# Design review: a minibinder against a clostridial HxlR-family regulator

## The starting design and how it sits

The starting design is an 81-residue helical minibinder that lays its second and third helices against an HxlR-family transcriptional regulator from an unclassified Clostridium. Every structure and binding outcome here is predicted, and none has been measured.

Target sequence: MDDSNKECNSKNGMGCPVKNTLDIIGGKWKPYIIRILMINEVVRYNELKRQVDGITDMMLSQSLKELEQDNIIKRTQYNVIPPRVEYSLTERGKELSSVMSELSKWGRTQE

Starting binder sequence: PPSPEEALARFKERARERGLDPSPLTDEEAREILERMRQVAEALANGTRSAERAEQRVKLLANFFGVDPELVRVMLEIGLQ

A model of the two together, with the target as the first chain:
Amino acid sequence: MDDSNKECNSKNGMGCPVKNTLDIIGGKWKPYIIRILMINEVVRYNELKRQVDGITDMMLSQSLKELEQDNIIKRTQYNVIPPRVEYSLTERGKELSSVMSELSKWGRTQE
Amino acid sequence: PPSPEEALARFKERARERGLDPSPLTDEEAREILERMRQVAEALANGTRSAERAEQRVKLLANFFGVDPELVRVMLEIGLQ
Repeated sequence: MDDSNKECNSKNGMGCPVKNTLDIIGGKWKPYIIRILMINEVVRYNELKRQVDGITDMMLSQSLKELEQDNIIKRTQYNVIPPRVEYSLTERGKELSSVMSELSKWGRTQE
Repeated sequence: PPSPEEALARFKERARERGLDPSPLTDEEAREILERMRQVAEALANGTRSAERAEQRVKLLANFFGVDPELVRVMLEIGLQ
């Protein structure tokens, strides 16, 4: 075993793959943002804020920053007047389509 | 362009004609996908989206909603009318 697996060095390192997922897409707002971008492809900031019920500018900005840092979304600024900023999923972000589908499928049965 | 209700009815009719089962989708989900496919169809028509990118979009939405991509292709065809 090399040292790169220190947290999962034991046979009891359960939950590591799930934790990896939740560290990236977990939280109150990130799954909703990802869903919106999955369905709408490209969305401006104000439209994201309008679609995520109850989110503040602070919460949205922080969630977008974290998703961008994790390479799940990309921010595109068009240098027009006035400036236009859009958000979309990266290729890594698009890989989450099946993950989101399974979460929704299970969630439908829990109503 | 057809109303959302008309597009949904056309989708169900055409899916039935092809032996496809739309029932994994709620009516609301189907309306969401129909509107996205209408936008894809518009982009194809005005040259801002390639056929390859349209097919990638079809597959992504089908995977996300857990349905046969052919159902989503039917929705795209309706948008192209």

On binder helix 3, Leu60, Phe64 and Phe65 cover a patch built around target Met38, Ile39 and Met100, while Asn63 hydrogen-bonds to target Ser97. Salt bridges line the rim: binder Glu29 pairs with target Arg108, binder Glu32 with target Arg35, and binder Arg49 and Arg57 with target Glu41. Binder Arg36 rests against target Ile39.

Each mutant is built on, and compared with, the best design so far, called the parent sequence.

## The polar rim

The binder is first altered by three swaps: glutamate 29 to aspartate, glutamate 32 to glutamine and arginine 57 to glutamine. All three old residues form rim salt bridges, and Arg57 also hydrogen-bonds to the backbone of target Met38 and Ile39. The predicted grip tightens, and this mutant becomes the parent sequence.

Asp29 now pairs with target Arg35, to which Gln32 hydrogen-bonds, and Gln57 keeps both backbone bonds. Binder Arg36 gains a salt bridge to target Glu41, a bond to the Ile39 backbone and contact with Asn40, while binder Phe64 loses touch with target Ile39 and Ser101. Removing Arg57 may free the target glutamate for Arg36, though no swap can be credited alone.

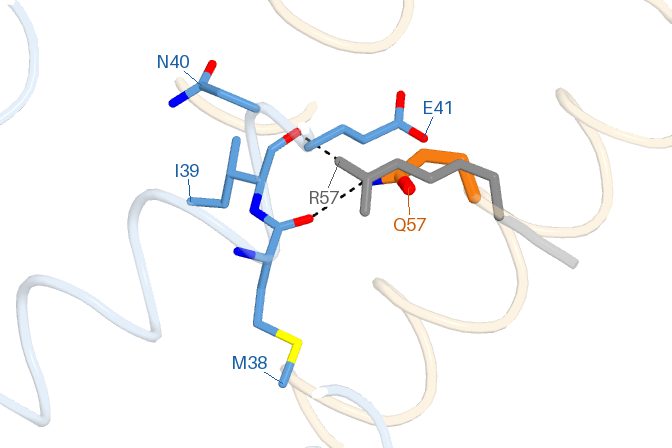
Arginine 57 to glutamine beside target Met38 through Glu41, with the old side chain gray, the new one orange and target residues blue. Each close-up shows one of several predicted models, with close polar atoms joined by dashes; the discussion ignores those that don't recur across predictions.

The next mutant changes aspartate 29 to glutamate, arginine 36 to tyrosine, arginine 49 to methionine and phenylalanine 65 to valine. In the parent, Asp29 pairs with target Arg35, both arginines pair with target Glu41, and Phe65 touches target Ile39. Of note, the set greatly weakens predicted affinity. No reliable bound arrangement emerges, possibly because target Glu41 loses both positive partners.

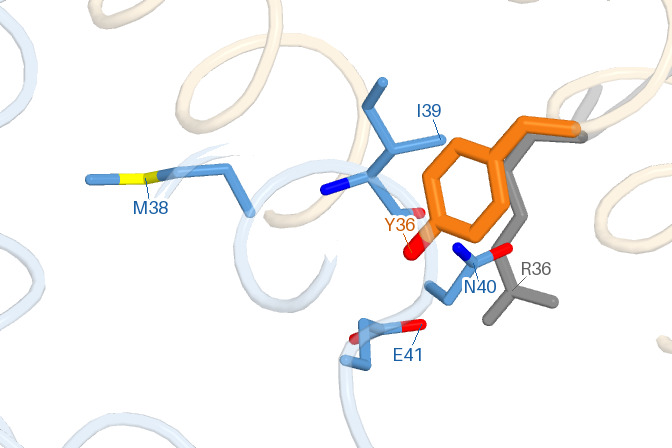
Arginine 36 to tyrosine, overlaid on the parent's pose beside target Met38 through Glu41.

## Helix 3 and the hydrophobic patch

Binder Gln57 bonds to the target backbone, and binder Leu61 leans on target Ile39. If glutamine 57 to tyrosine and leucine 61 to tyrosine are introduced, binding is expected to weaken sharply. The binder cannot be placed with confidence; two large rings may crowd this face of the helix.

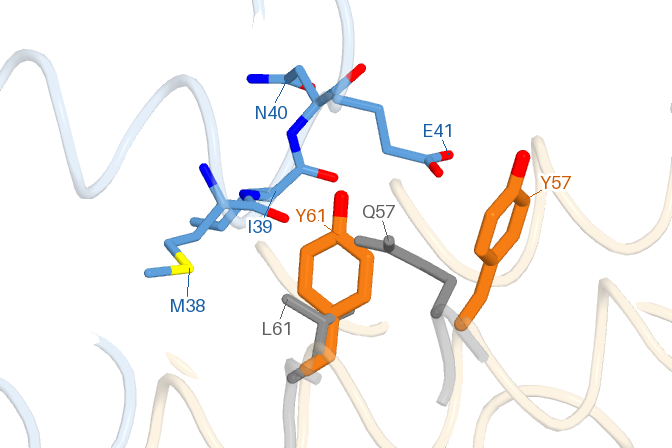
Glutamine 57 and leucine 61 each changed to tyrosine, overlaid on the parent's pose near target Met38 through Glu41.

Another mutant takes aspartate 29 to asparagine, glutamine 57 to valine, leucine 60 to lysine and asparagine 63 to aspartate. The old residues meet, respectively, target Arg35, the Met38 and Ile39 backbone, Met38 and Lys94, and Ser97 and Ser98. These substitutions greatly reduce predicted affinity, leaving the complex ill defined. Valine has no hydrogen-bonding side chain, and the new lysine could repel target Lys94, so either may contribute.

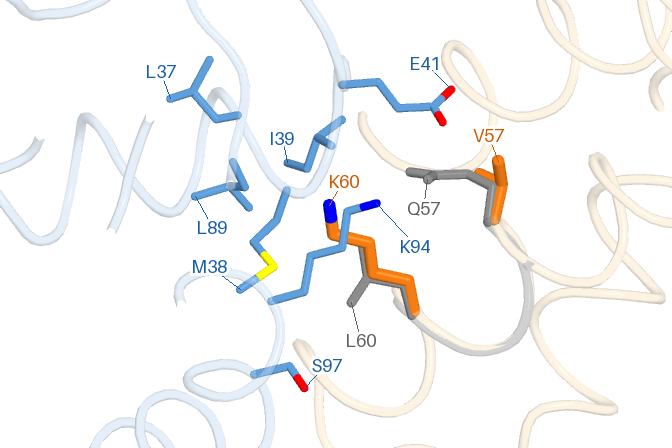
Glutamine 57 to valine and leucine 60 to lysine, set on the parent's pose near target Met38, Ile39 and Lys94.

Next come glutamine 32 to tryptophan, arginine 49 to asparagine, glutamine 57 to serine and phenylalanine 64 to leucine. The first three old residues hold the rim, while Phe64 nestles among target Arg35, Met38, Ser97 and Met100. Once these swaps are made, binding is expected to fall far below the parent's. There are no trustworthy contacts to inspect, but a less well filled patch and lost rim bonds are plausible causes.

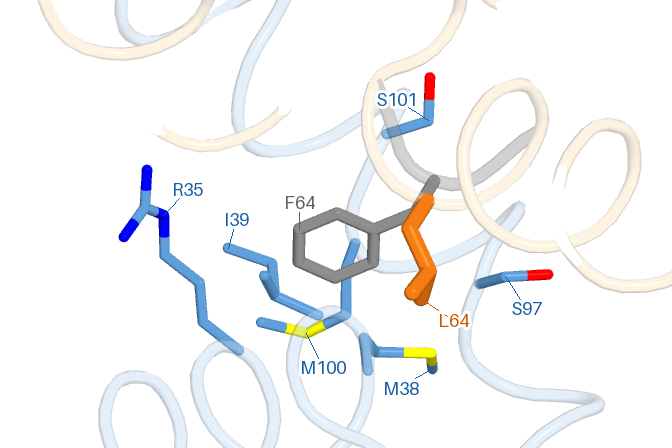
Phenylalanine 64 to leucine, set on the parent's pose among target Arg35, Met38, Ser97 and Met100.

A further mutant combines aspartate 29 to glutamine, arginine 49 to tyrosine, leucine 60 to glutamine and leucine 61 to valine. It replaces partners of target Arg35 and Glu41, along with the leucines covering target Met38, Lys94 and Ile39. Its modelled affinity sinks far below the parent's, with no dependable docking. Thinner hydrophobic cover may be responsible, although the swaps cannot be separated.

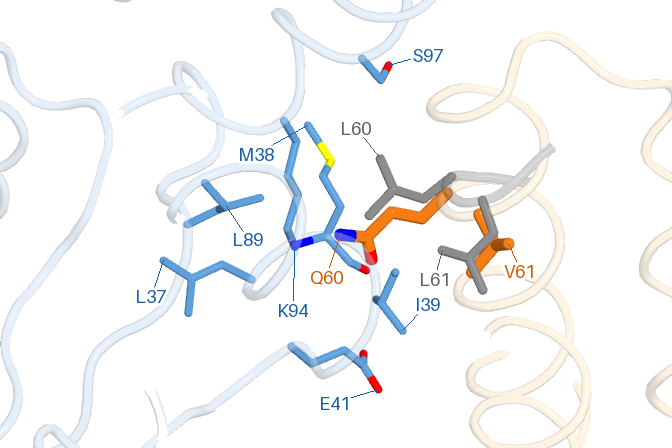
Leucine 60 to glutamine and leucine 61 to valine, overlaid on the parent's pose near target Met38, Ile39 and Lys94.

## Around target Ile39 and Glu41

The binder is altered by arginine 36 to aspartate and phenylalanine 65 to glutamate. Both old residues touch target Ile39, and the arginine also pairs with target Glu41. The predicted grip loosens drastically, and no convincing complex forms. One new carboxylate probably faces the target's glutamate, while the other would sit on a nonpolar surface.

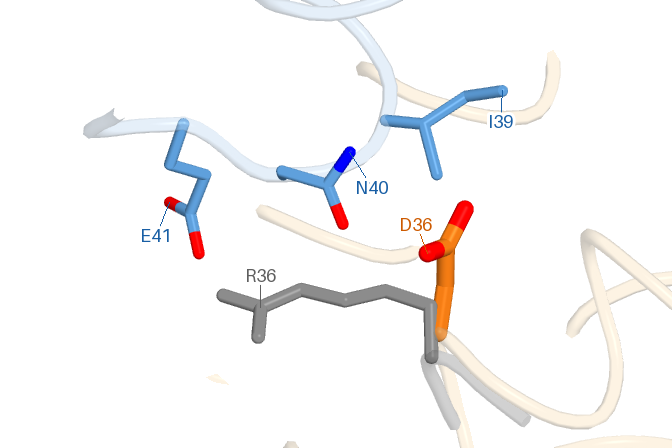
Arginine 36 to aspartate, set on the parent's pose beside target Ile39, Asn40 and Glu41.

The following swaps are aspartate 29 to glutamate, glutamine 32 to leucine, arginine 36 to methionine and leucine 61 to methionine. The first two positions engage target Arg35 and the others target Ile39, with Arg36 also reaching target Asn40 and Glu41. This combination, it should be noted, severely weakens computed affinity. The binder's placement is uncertain, perhaps because leucine and methionine cannot replace the polar bonds of Gln32 and Arg36.

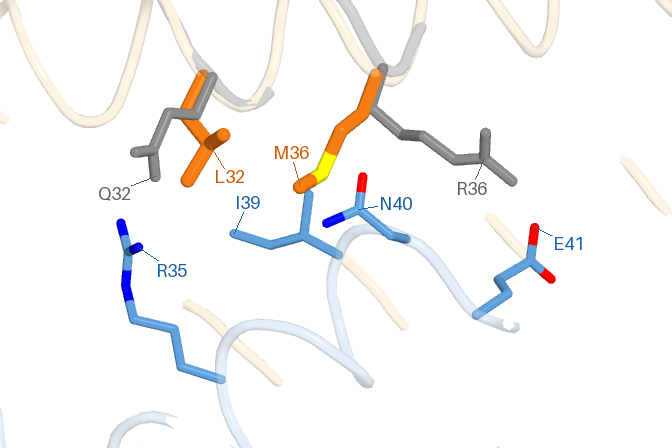
Arginine 36 to methionine and glutamine 32 to leucine, overlaid on the parent's pose near target Arg35, Ile39 and Glu41.

Binder Arg36 and Phe65, which share target Ile39, are again changed together. If arginine 36 to asparagine and phenylalanine 65 to valine are introduced, binding is predicted to weaken. Asn36 keeps the bond to the target Ile39 backbone but offers target Glu41 a hydrogen bond in place of a salt bridge. Val65 only grazes target Ser101, and binder Gln57 loses its bond to target Ile39, although binder Phe64 regains contact there. Both the lost charge and the lost ring could matter.

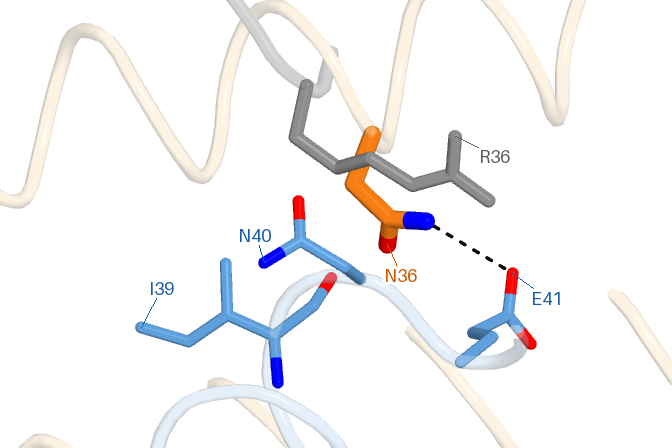
Arginine 36 to asparagine beside target Ile39, Asn40 and Glu41.

Arginine 36 to histidine and leucine 61 to phenylalanine also replace two residues lying against target Ile39. The substitutions strongly reduce predicted affinity, and no clear binding mode remains. Histidine, shorter and mostly neutral, is probably a poor partner for target Glu41, and the added phenyl ring may not fit.

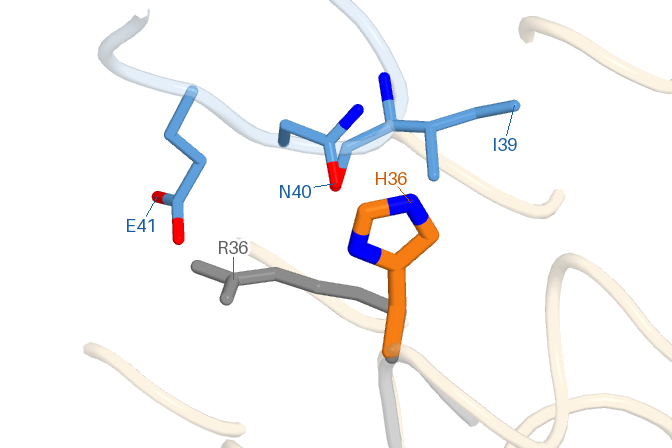
Arginine 36 to histidine, set on the parent's pose beside target Ile39, Asn40 and Glu41.

The next mutant carries arginine 49 to tyrosine, valine 67 to isoleucine, valine 74 to isoleucine and leucine 80 to arginine. Only Arg49, a loop residue paired with target Glu41, has a steady contact beforehand. Once these swaps are in, binding is expected to increase, and the mutant becomes the parent sequence.

Tyr49 lies against target Glu41 and hydrogen-bonds to it. Binder Arg53 gains a salt bridge to the same glutamate, while binder Gln57 stops touching it. This arrangement may add packing while preserving charge pairing. However, Tyr49 also appears in an earlier, much poorer mutant, and the other three swaps could act through the binder's fold.

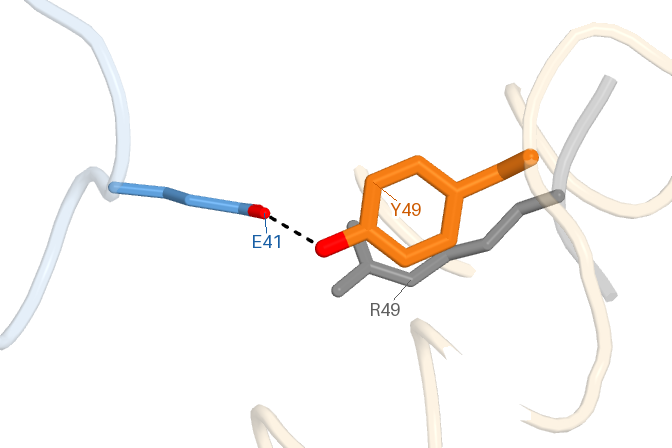
Arginine 49 to tyrosine beside target Glu41.

Arginine 36 to leucine and tyrosine 49 to asparagine then replace two partners of target Glu41. This mutant's predicted affinity drops far below the new parent's, with no credible bound structure. The loss is consistent with that glutamate needing long side chains with polar tips to reach it.

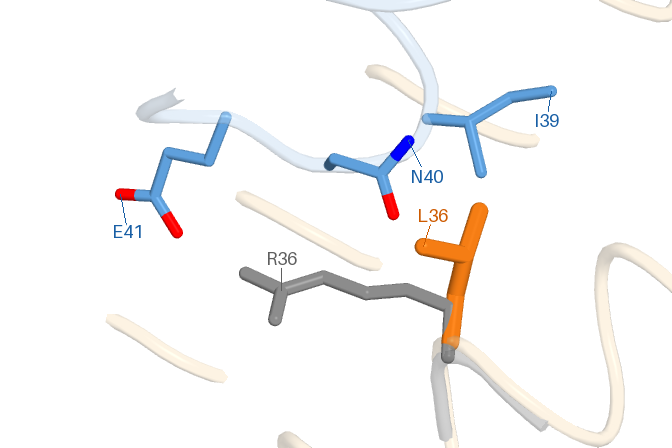
Arginine 36 to leucine, overlaid on the parent's pose beside target Ile39, Asn40 and Glu41.

## The aromatic pair near target Arg35

The binder is altered by glutamine 32 to asparagine and phenylalanine 65 to tyrosine. Gln32 hydrogen-bonds to target Arg35, and in this parent Phe65 touches target Arg35 and Ile39. The modelled grip is greatly loosened, and the contacts cannot be read reliably. The shorter amide may fall short, or the added hydroxyl may be buried without a partner.

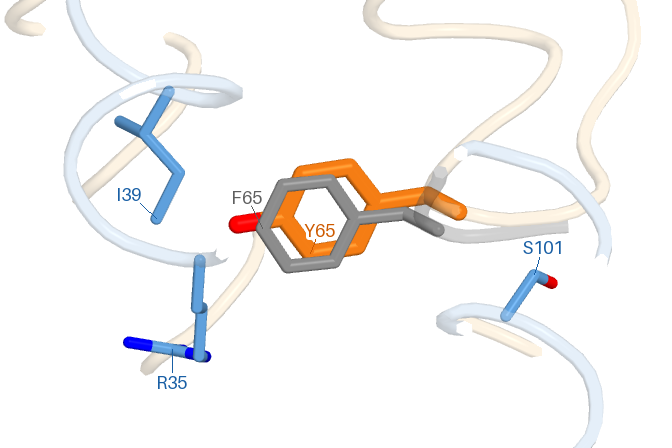
Phenylalanine 65 to tyrosine near target Arg35, Ile39 and Ser101.

Glutamine 32 to valine, arginine 53 to asparagine and phenylalanine 64 to tyrosine change the partners of target Arg35, Glu41 and the hydrophobic patch, respectively. The result to note is weaker predicted affinity. Tyr64 keeps the old ring's neighbours, but Val32 trades its hydrogen bond for contact with target Ile39, and Asn53 makes no lasting contact. The lost polar bonds seem the likelier cause, though the hydroxyl may also carry a cost.

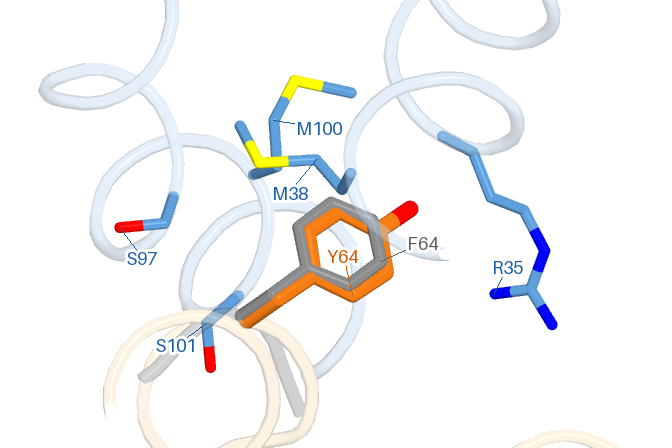
Phenylalanine 64 to tyrosine among target Arg35, Met38, Ser97, Met100 and Ser101.

## Along helix 3 to target Ser97

Binder Gln56 and Val58 flank Gln57 without steadily touching the target. If glutamine 56 to arginine and valine 58 to alanine are introduced, binding is predicted to improve, and this mutant becomes the parent sequence. Neither new residue holds a contact either. Elsewhere, binder Gln57 returns to target Glu41 and binder Leu61 reaches target Met38, while binder Arg36 loses its bond to the target backbone. The contacts give no direct explanation, though alanine's preference for helices might help.

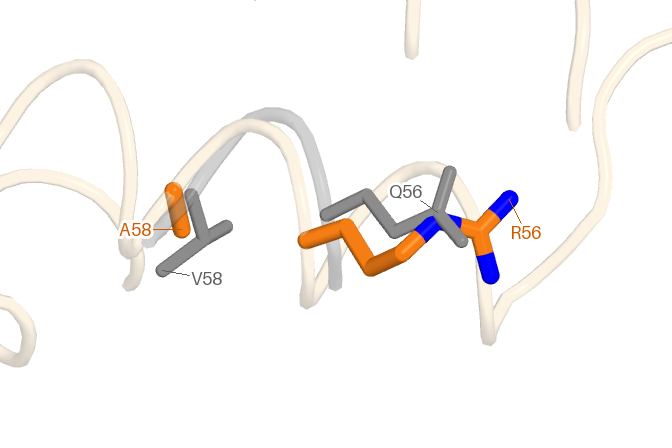
Glutamine 56 to arginine and valine 58 to alanine, with no target residue near enough to draw.

Another mutant changes aspartate 29 to glutamate, glutamine 57 to methionine, leucine 60 to alanine and asparagine 63 to leucine. Asp29, Gln57 and Asn63 bond to target Arg35, the Met38 backbone and Ser97, while Leu60 covers target Met38 and Lys94. The substitutions greatly reduce computed affinity. Glu29 turns to target Arg108, Met57 and Leu63 touch the target without hydrogen bonds, and Ala60 merely brushes target Met38. Those losses probably outweigh new backbone hydrogen bonds involving binder Pro24 and Arg36.

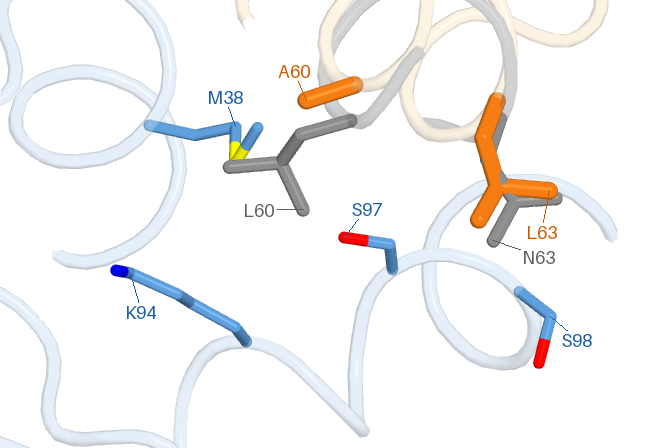
Asparagine 63 to leucine and leucine 60 to alanine near target Met38, Lys94, Ser97 and Ser98.

Glutamine 32 to glutamate and asparagine 63 to aspartate put acids in place of the amides bonded to target Arg35 and Ser97. Once both are made, binding is expected to stay about level, and the parent sequence is retained. Glu32 forms a salt bridge with target Arg35, and Asp63 keeps the bond to target Ser97 while adding one to the Ser98 backbone. Binder Arg36 also recovers its bond to target Ile39. The cost of stripping water from two new charges may cancel these gains.

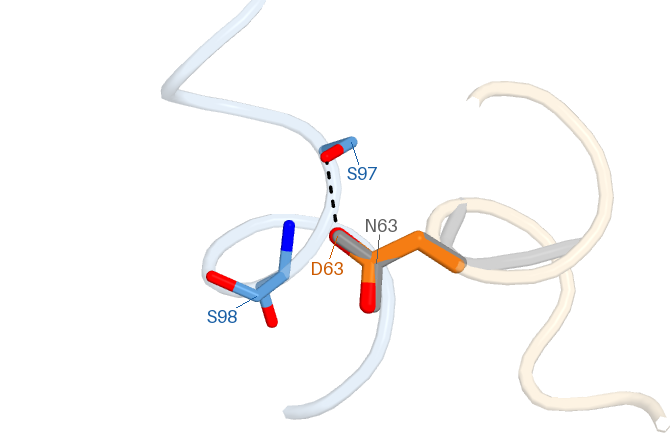
Asparagine 63 to aspartate beside target Ser97 and Ser98.

## The whole interface

The best design is the parent sequence established by the Arg56 and Ala58 swaps, which also carries forward Asp29, Gln32, Gln57, Tyr49, Ile67, Ile74 and Arg80. It is predicted to bind far better than the starting design, with a confidently modelled interface.

Final binder sequence: PPSPEEALARFKERARERGLDPSPLTDEDARQILERMRQVAEALANGTYSAERAERQAKLLANFFGIDPELVRIMLEIGRQ

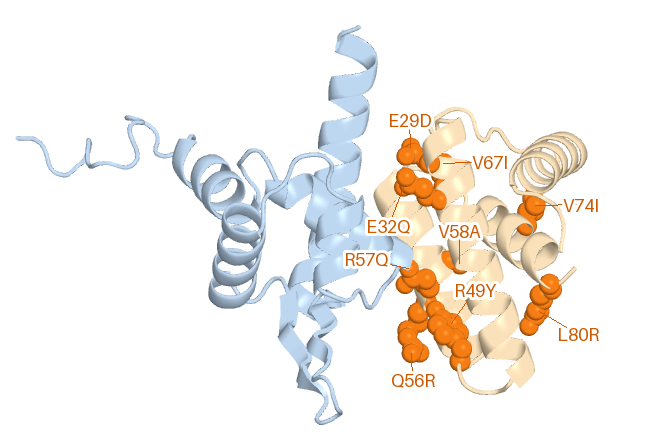
The final complex, with the target pale blue, the binder pale orange and side chains that differ from the start as orange spheres.

Because every mutant combines swaps, the preferences at single positions are inferences. At the centre, the predictions favor closely fitted hydrophobic side chains: binder Leu60, Leu61, Phe64 and Phe65 over target Met38, Ile39 and Met100.

At the rim they favor polar partners. Target Glu41 is served by binder Arg36, Arg53 and Tyr49, and target Arg35 by a short acid at binder position 29 with glutamine at 32. Binder position 57 suits a glutamine that bonds to the target backbone, and 63 a small hydrogen-bonding residue facing target Ser97. Acids at binder positions 32 and 63 are tolerated together, and positions outside the contact surface are worth varying.

The predictions argue against replacing binder Arg36, against removing hydrogen-bonding groups at binder positions 32, 57 and 63, and against shrinking, enlarging or adding polarity to the four central hydrophobic residues.